Mutating a minibinder against S-adenosylmethionine decarboxylase

The target was the S-adenosylmethionine decarboxylase proenzyme from unclassified Armatimonadota.

Target sequence: MGSHLLVELYGCDGRSLEQEAFVRDAMVEAAKRSNASVVTDSFHEFKPYGVSGAVIIQESHFTIHTWPEHGYAAIDLFYCSSTVAVDEAVRTLQQRFGAARTSYLLVRRGLQGEVER

Starting binder sequence: GKKSAAVLTAERVANFLFPDEDDEESEEARKAVKKAVKESQDKLEKEAIENINKEPKGIEKASIPIDIDVDGNKIEIKNSLTISKEKVDENQ

Structure prediction before any mutation:
Amino acid sequence: MGSHLLVELYGCDGRSLEQEAFVRDAMVEAAKRSNASVVTDSFHEFKPYGVSGAVIIQESHFTIHTWPEHGYAAIDLFYCSSTVAVDEAVRTLQQRFGAARTSYLLVRRGLQGEVER
Amino acid sequence: GKKSAAVLTAERVANFLFPDEDDEESEEARKAVKKAVKESQDKLEKEAIENINKEPKGIEKASIPIDIDVDGNKIEIKNSLTISKEKVDENQ
């Protein structure tokens, strides 16, 4: 059973959020620092602003969408292994983007039915 | 936009859990999730801001669990917030 952590970064450095290379490097670093095995990544810079992308890890993936004009980034961390240190990923992203406020929500659904197996 | 961060977060969680906005059977669950997440985010933000302004450490982390059971959908959310004192102090 996989886990899903929704991460919200607020008050970020807007310039870091509009640069594809910076966003890619931050996301890959977060994955590596969380002990995830990075397979590949794909990132795209949109007009007029914003970056979307994903880091594919052995078991799942991390995704990001940025709104530089609002200093905001929405990140999804999907992971399956207990060896993924998700708190390290969040700390890395907060630090790299200079977030003043970080909200993260661990969401679980249907646990009773899935636990039976 | 003019929506608060708590509203945006609540909408994102609801859309993840119940992506079909036109599904009548999920409408009450969507509303319950949005309400619970928004209220939790508002409460957590207020508490974290009050605590970080009193702490010399510069970082405050707080968590609140949310449990929702709507029409056989059991949803467990651990809602966590981290605030940097350096960034918060620029506003007061």

All structures and binding effects described here were predicted by computation, not measured.

From what the model said, F16I with I75L likely diminished binding relative to the starting design. On the binder's first helix, F16 had rested against target H4, F78 and V107, while I75, on its second strand, only grazed the target. The variant could not be placed reliably, so blaming the lost aromatic ring is only a guess.

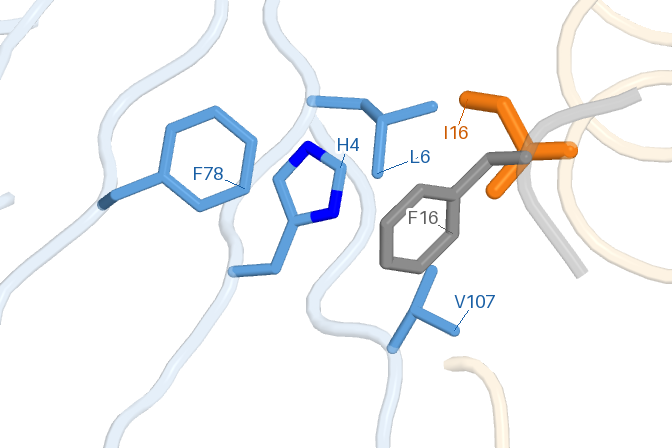
F16I beside target H4, L6, F78 and V107, with the old side chain gray, the new one orange and target residues blue. These views use one predicted model apiece and draw its polar contacts as dashes; only those that persist from model to model count as bonds in the text.

In silico, the K87W variant's affinity improved greatly over the starting design. On the third helix, lysine had touched target G98 and A100 and hydrogen-bonded to the G98 backbone. Tryptophan lay against target Y10, A100 and R101, and binder S84 gained contacts with A100. The broad ring probably covered this patch better than a thin, flexible chain. This variant became the running best.

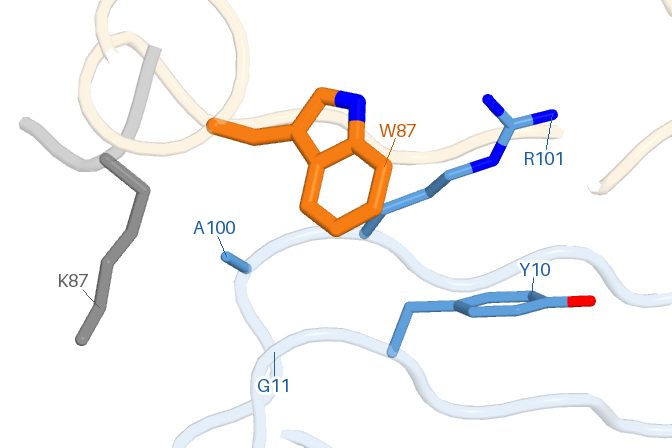
K87W near target Y10, A100 and R101, with the old binder laid onto the new pose.

The K74A variant was predicted to bind about as well as the running best and was not kept. Lysine, on the second strand, had only skimmed target R108, R109 and G110. Alanine made a backbone hydrogen bond with G110, which needs no particular side chain.

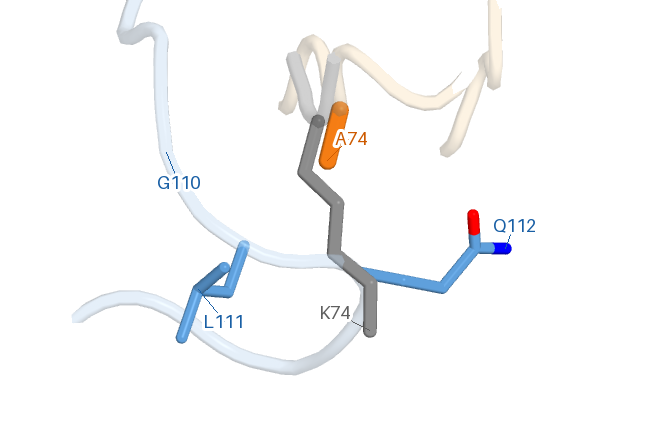
K74A beside target G110, L111 and Q112.

Here's my read on the prediction for L17V with S80I: probably a loss in affinity. On the first helix, L17 had nestled against target V107 and R109, whereas the shorter valine offered only a backbone hydrogen bond to R109. Strand position 80 met target Y104 as before, so the lost reach of leucine seemed the likelier cause.

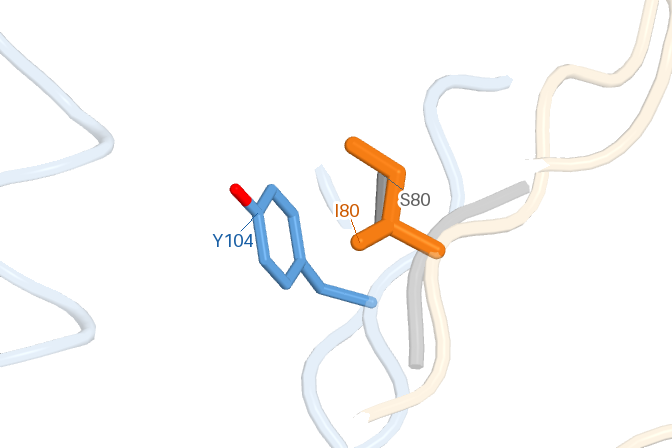
S80I beside target Y104.

For A5P with L8M, predicted binding improved relative to the running best. On the first helix, proline kept alanine's contact with target Y10, added a backbone hydrogen bond to it and reached target R101. Methionine settled against target Y72, where leucine had hardly engaged the target. Either may have helped by covering more surface, and both were carried forward alongside W87.

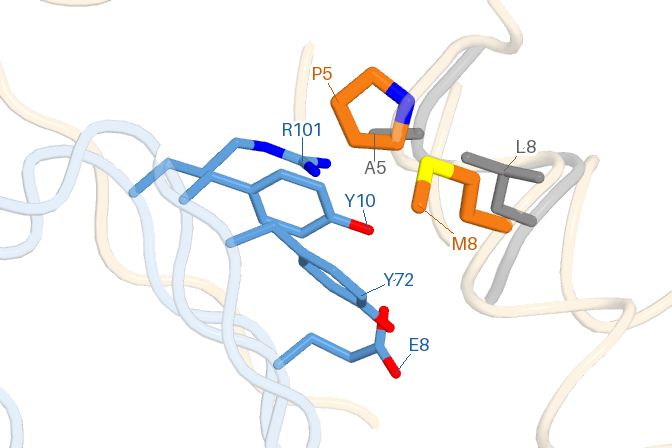
A5P and L8M among target E8, Y10, Y72 and R101.

With E45D and K78Y engineered in, the binder was expected to be a much looser partner than the running best. Aspartate on the second helix kept the salt bridge to target R101. Tyrosine kept the strand's backbone bond to target L106 and added side-chain contact there. These contacts did not explain the loss.

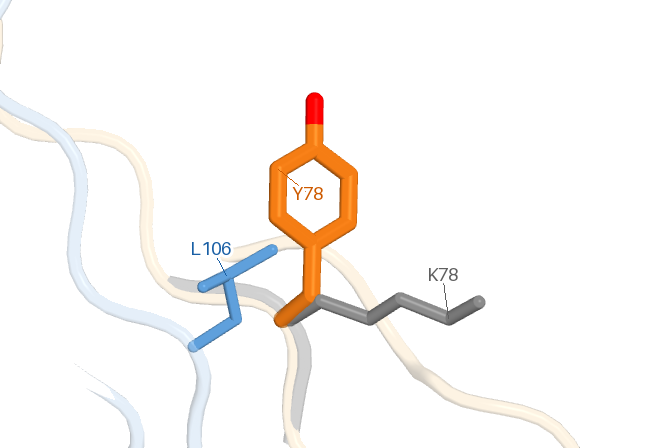
K78Y beside target L106.

According to the model, V37L likely diminished binding sharply. This second-helix position only brushed target L105 with either side chain. Binder K61 ended up near the similarly charged target R91, and leucine may have disturbed the binder's own packing, but the cause remained unclear.

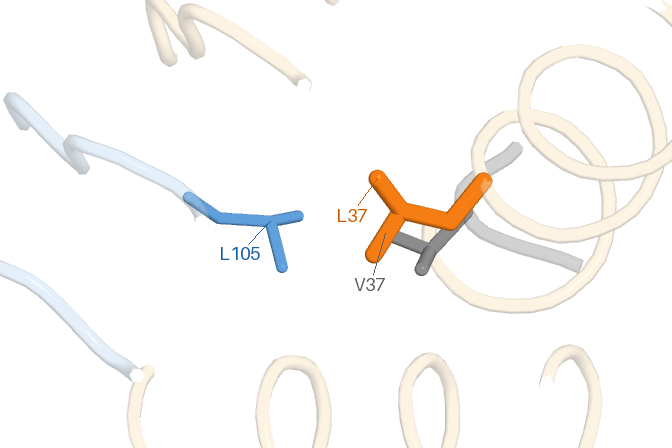
V37L beside target L105.

In silico, the affinity of the variant with V13L and L81F fell far below the running best. Leucine extended the first helix's contact from target L6 to L105 and V107, while strand position 81 stayed against target R101. However, binder T9 lost its hydrogen bond to target E8, and binder L17 left V107. The extra bulk may have crowded an already fitted surface.

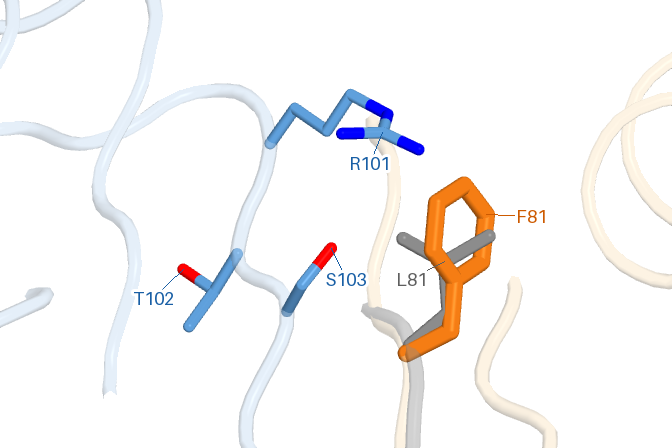
L81F beside target R101, T102 and S103.

The variant with E45K and K74W was predicted to bind far less avidly than the running best. Lysine replaced the salt bridge to target R101 with two positive charges side by side. Tryptophan added contact with target R108, R109 and G110, but repulsion at position 45 plausibly outweighed any benefit.

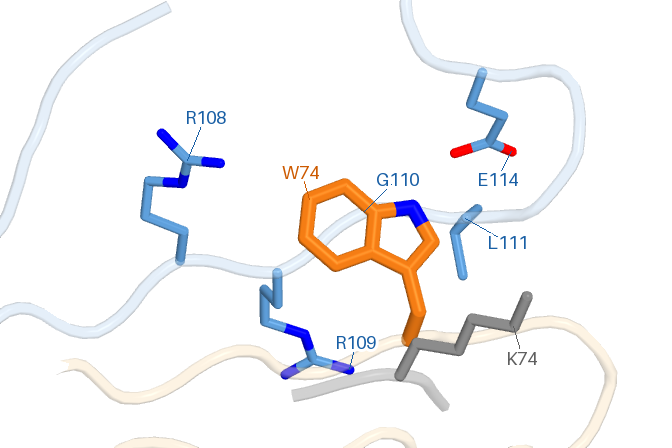
K74W beside target R108, R109 and G110.

My read on the modelled L17R and K74D pair: probably a loss in affinity. Arginine gave up leucine's hold on target V107 and R109 and found no lasting partner, perhaps because R109 is also positive. Aspartate lost the backbone bond to target G110 and merely grazed L111. Either mutation could have been responsible.

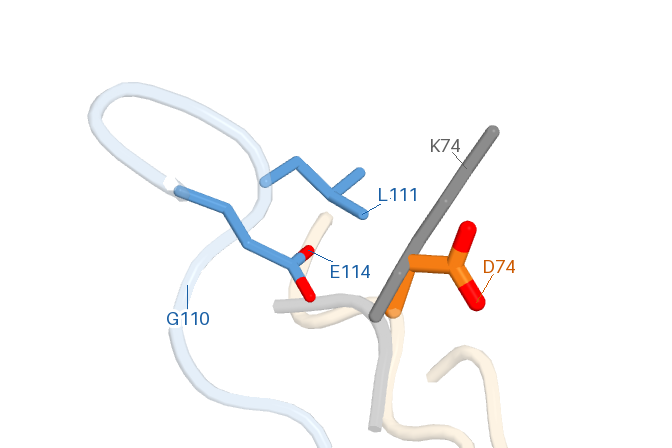
K74D beside target G110, L111 and E114.

For E76D with I77L, computed binding deteriorated greatly relative to the running best. On the second strand, E76 had paired its backbone with target R108, and I77 had sat against target L105 and V107. No trustworthy placement emerged for the variant. Both new residues generally favor strands less than those they replaced, which offers one possible explanation.

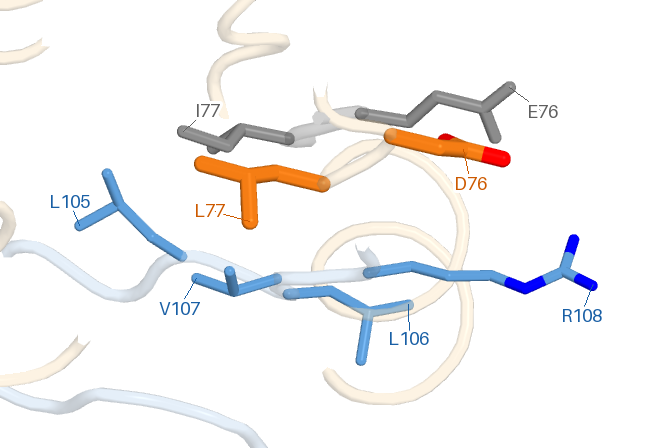
E76D and I77L near target L105, L106, V107 and R108, with the variant laid onto the earlier design's pose.

With I75E built in, the binder was predicted to be a far looser partner. Both side chains made only glancing contact with target R108 and R109. Yet binder L17 lost its contact with target V107 and its backbone bond to R109, and binder K74 lost its bond to target G110. The isoleucine may have been holding these neighbors in place in a way a charged residue could not.

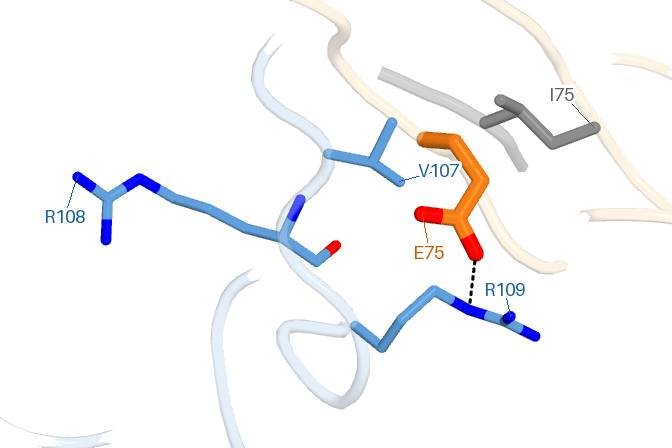
I75E beside target V107, R108 and R109.

From what the model said, T9R with E45D likely weakened binding a great deal. Arginine turned threonine's hydrogen bond with target E8 into a salt bridge, but nearby binder R12 lost its packing against E8 and its bond to the target V7 backbone. Aspartate still paired with target R101. Crowding of R12 was plausible, although E45D had now appeared in two large predicted losses.

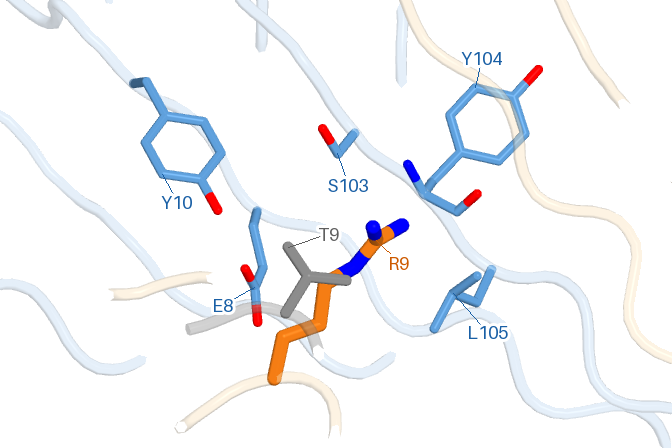
T9R beside target E8, Y10 and L105.

In silico, the W87K variant's affinity declined steeply relative to the running best. The restored lysine returned to target G98 and A100, abandoning Y10 and R101, and binder S84 lost a hydrogen bond to A100. This reversal showed that the model still favored tryptophan with binder P5 and M8 present.

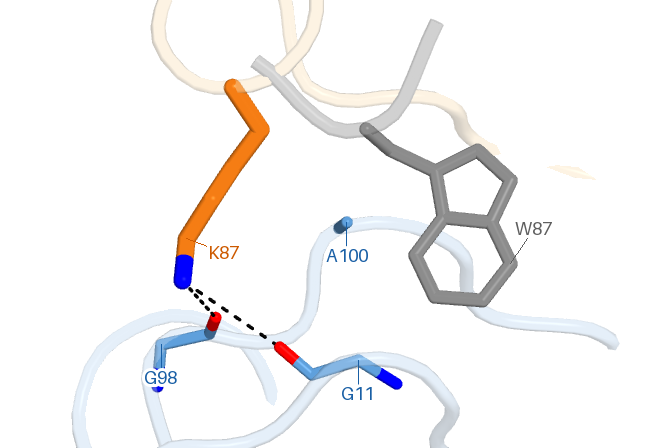
W87K near target G11, G98 and A100, with the old binder laid onto the new pose.

The variant with E76K and I77L was expected to bind less avidly than the running best. Lysine preserved the backbone bond to target R108, while leucine kept target V107 but let go of L105. Binder T9 also left L105, and binder Q41 lost its bond to target S103. Isoleucine's shape probably suited this hydrophobic patch better, though I77L was not tested alone.

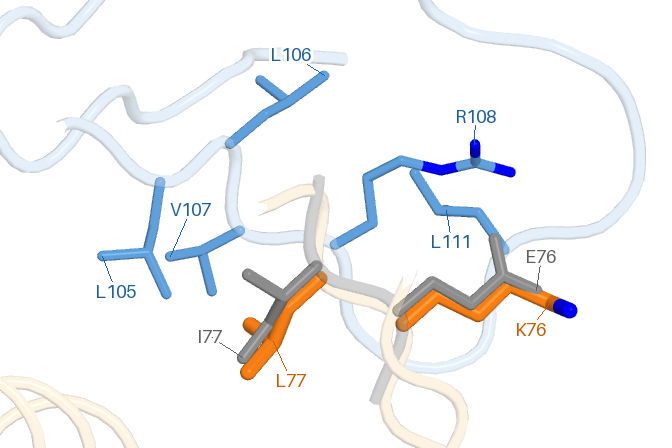
E76K and I77L beside target L105, V107, R108 and L111.

Here's my read on the prediction for R12K with N79Q: probably a large loss in affinity. From the first helix, R12 had formed salt bridges with target E8 and D76, bonded to the target backbone at V7 and I75, and touched L6 and A74. Lysine retained only E8 and added a hydrogen bond to target Y72. Strand position 79 still met target L105, so the likelier problem was that lysine's single amine could not replace arginine's branched tip.

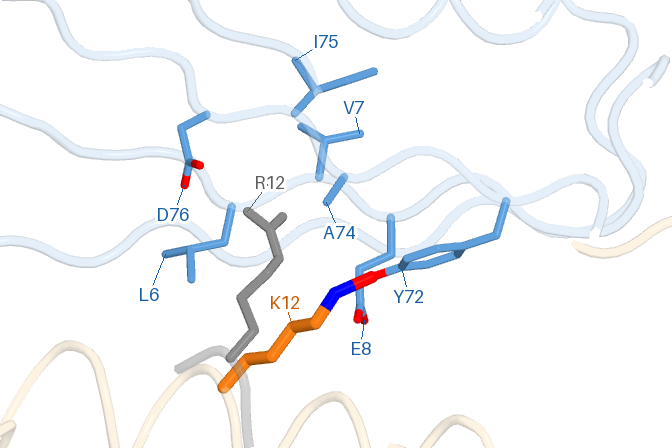
R12K among target V7, E8, Y72, I75 and D76.

For E45I with K78F, modelled binding deteriorated severely relative to the running best. E45 had paired with target R101, and the K78 backbone with target L106. The variant's position was too uncertain to read new contacts, but isoleucine cannot form a salt bridge, which may have contributed.

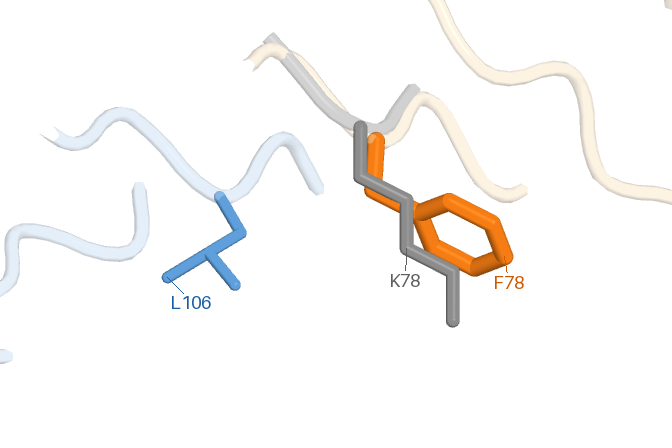
K78F beside target L106.

With E76A and T82I engineered in, the binder was predicted to be a tighter partner. Both strand positions kept their backbone bonds, to target R108 and T102 respectively. Isoleucine also leaned on target Y104, a natural match for a hydrophobic, strand-favoring residue. That contact may explain the gain, though the mutations were not separated. Both were kept.

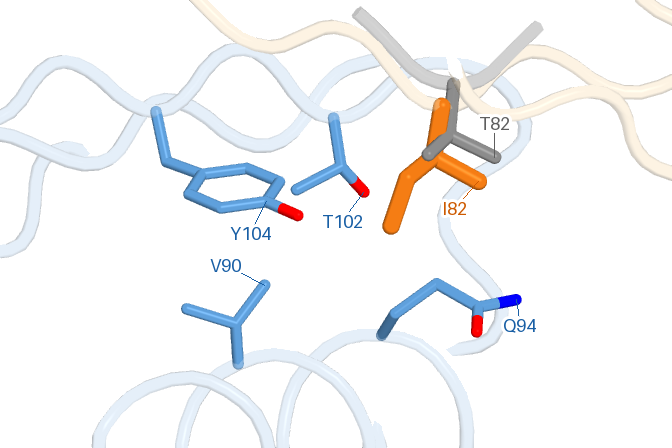
T82I beside target V90, Q94, T102 and Y104.

The overall best design carried A5P, L8M, E76A, T82I and K87W, and was predicted to bind far better than the start.

Final binder sequence: GKKSPAVMTAERVANFLFPDEDDEESEEARKAVKKAVKESQDKLEKEAIENINKEPKGIEKASIPIDIDVDGNKIAIKNSLIISKEWVDENQ

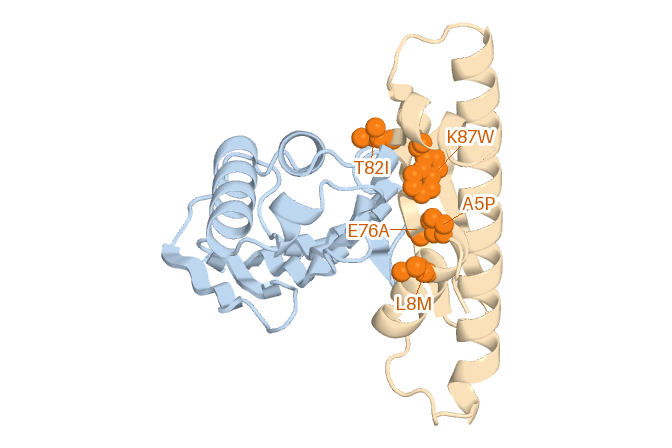
The whole final complex, with the target pale blue, the binder pale orange and side chains that differ from the start as orange spheres.

The predictions favor a binder that pairs a strand with the target backbone from A100 to G110 and lays a helix across the adjoining sheet. The clearest side-chain preference is tryptophan at binder position 87, against target Y10, A100 and R101.

Paired mutations suggest the rest. On the binder's helices, they favor arginine at 12 for target E8 and D76, glutamate at 45 for target R101, phenylalanine at 16 for target H4 and F78, leucine at 17 for target V107 and R109, and proline and methionine at 5 and 8 around target Y10 and Y72. On its strand, they favor isoleucine at 77 for target L105 and V107 and at 82 for target Y104.

Alanine sufficed at binder position 74 or 76, where the backbone made the bond. The predictions argue against positive charge at binder position 45, glutamate at 75 and extra bulk at 37, and possibly at 13 or 81. Added contacts did not guarantee better predicted binding, and positions that scarcely met the target could still matter greatly.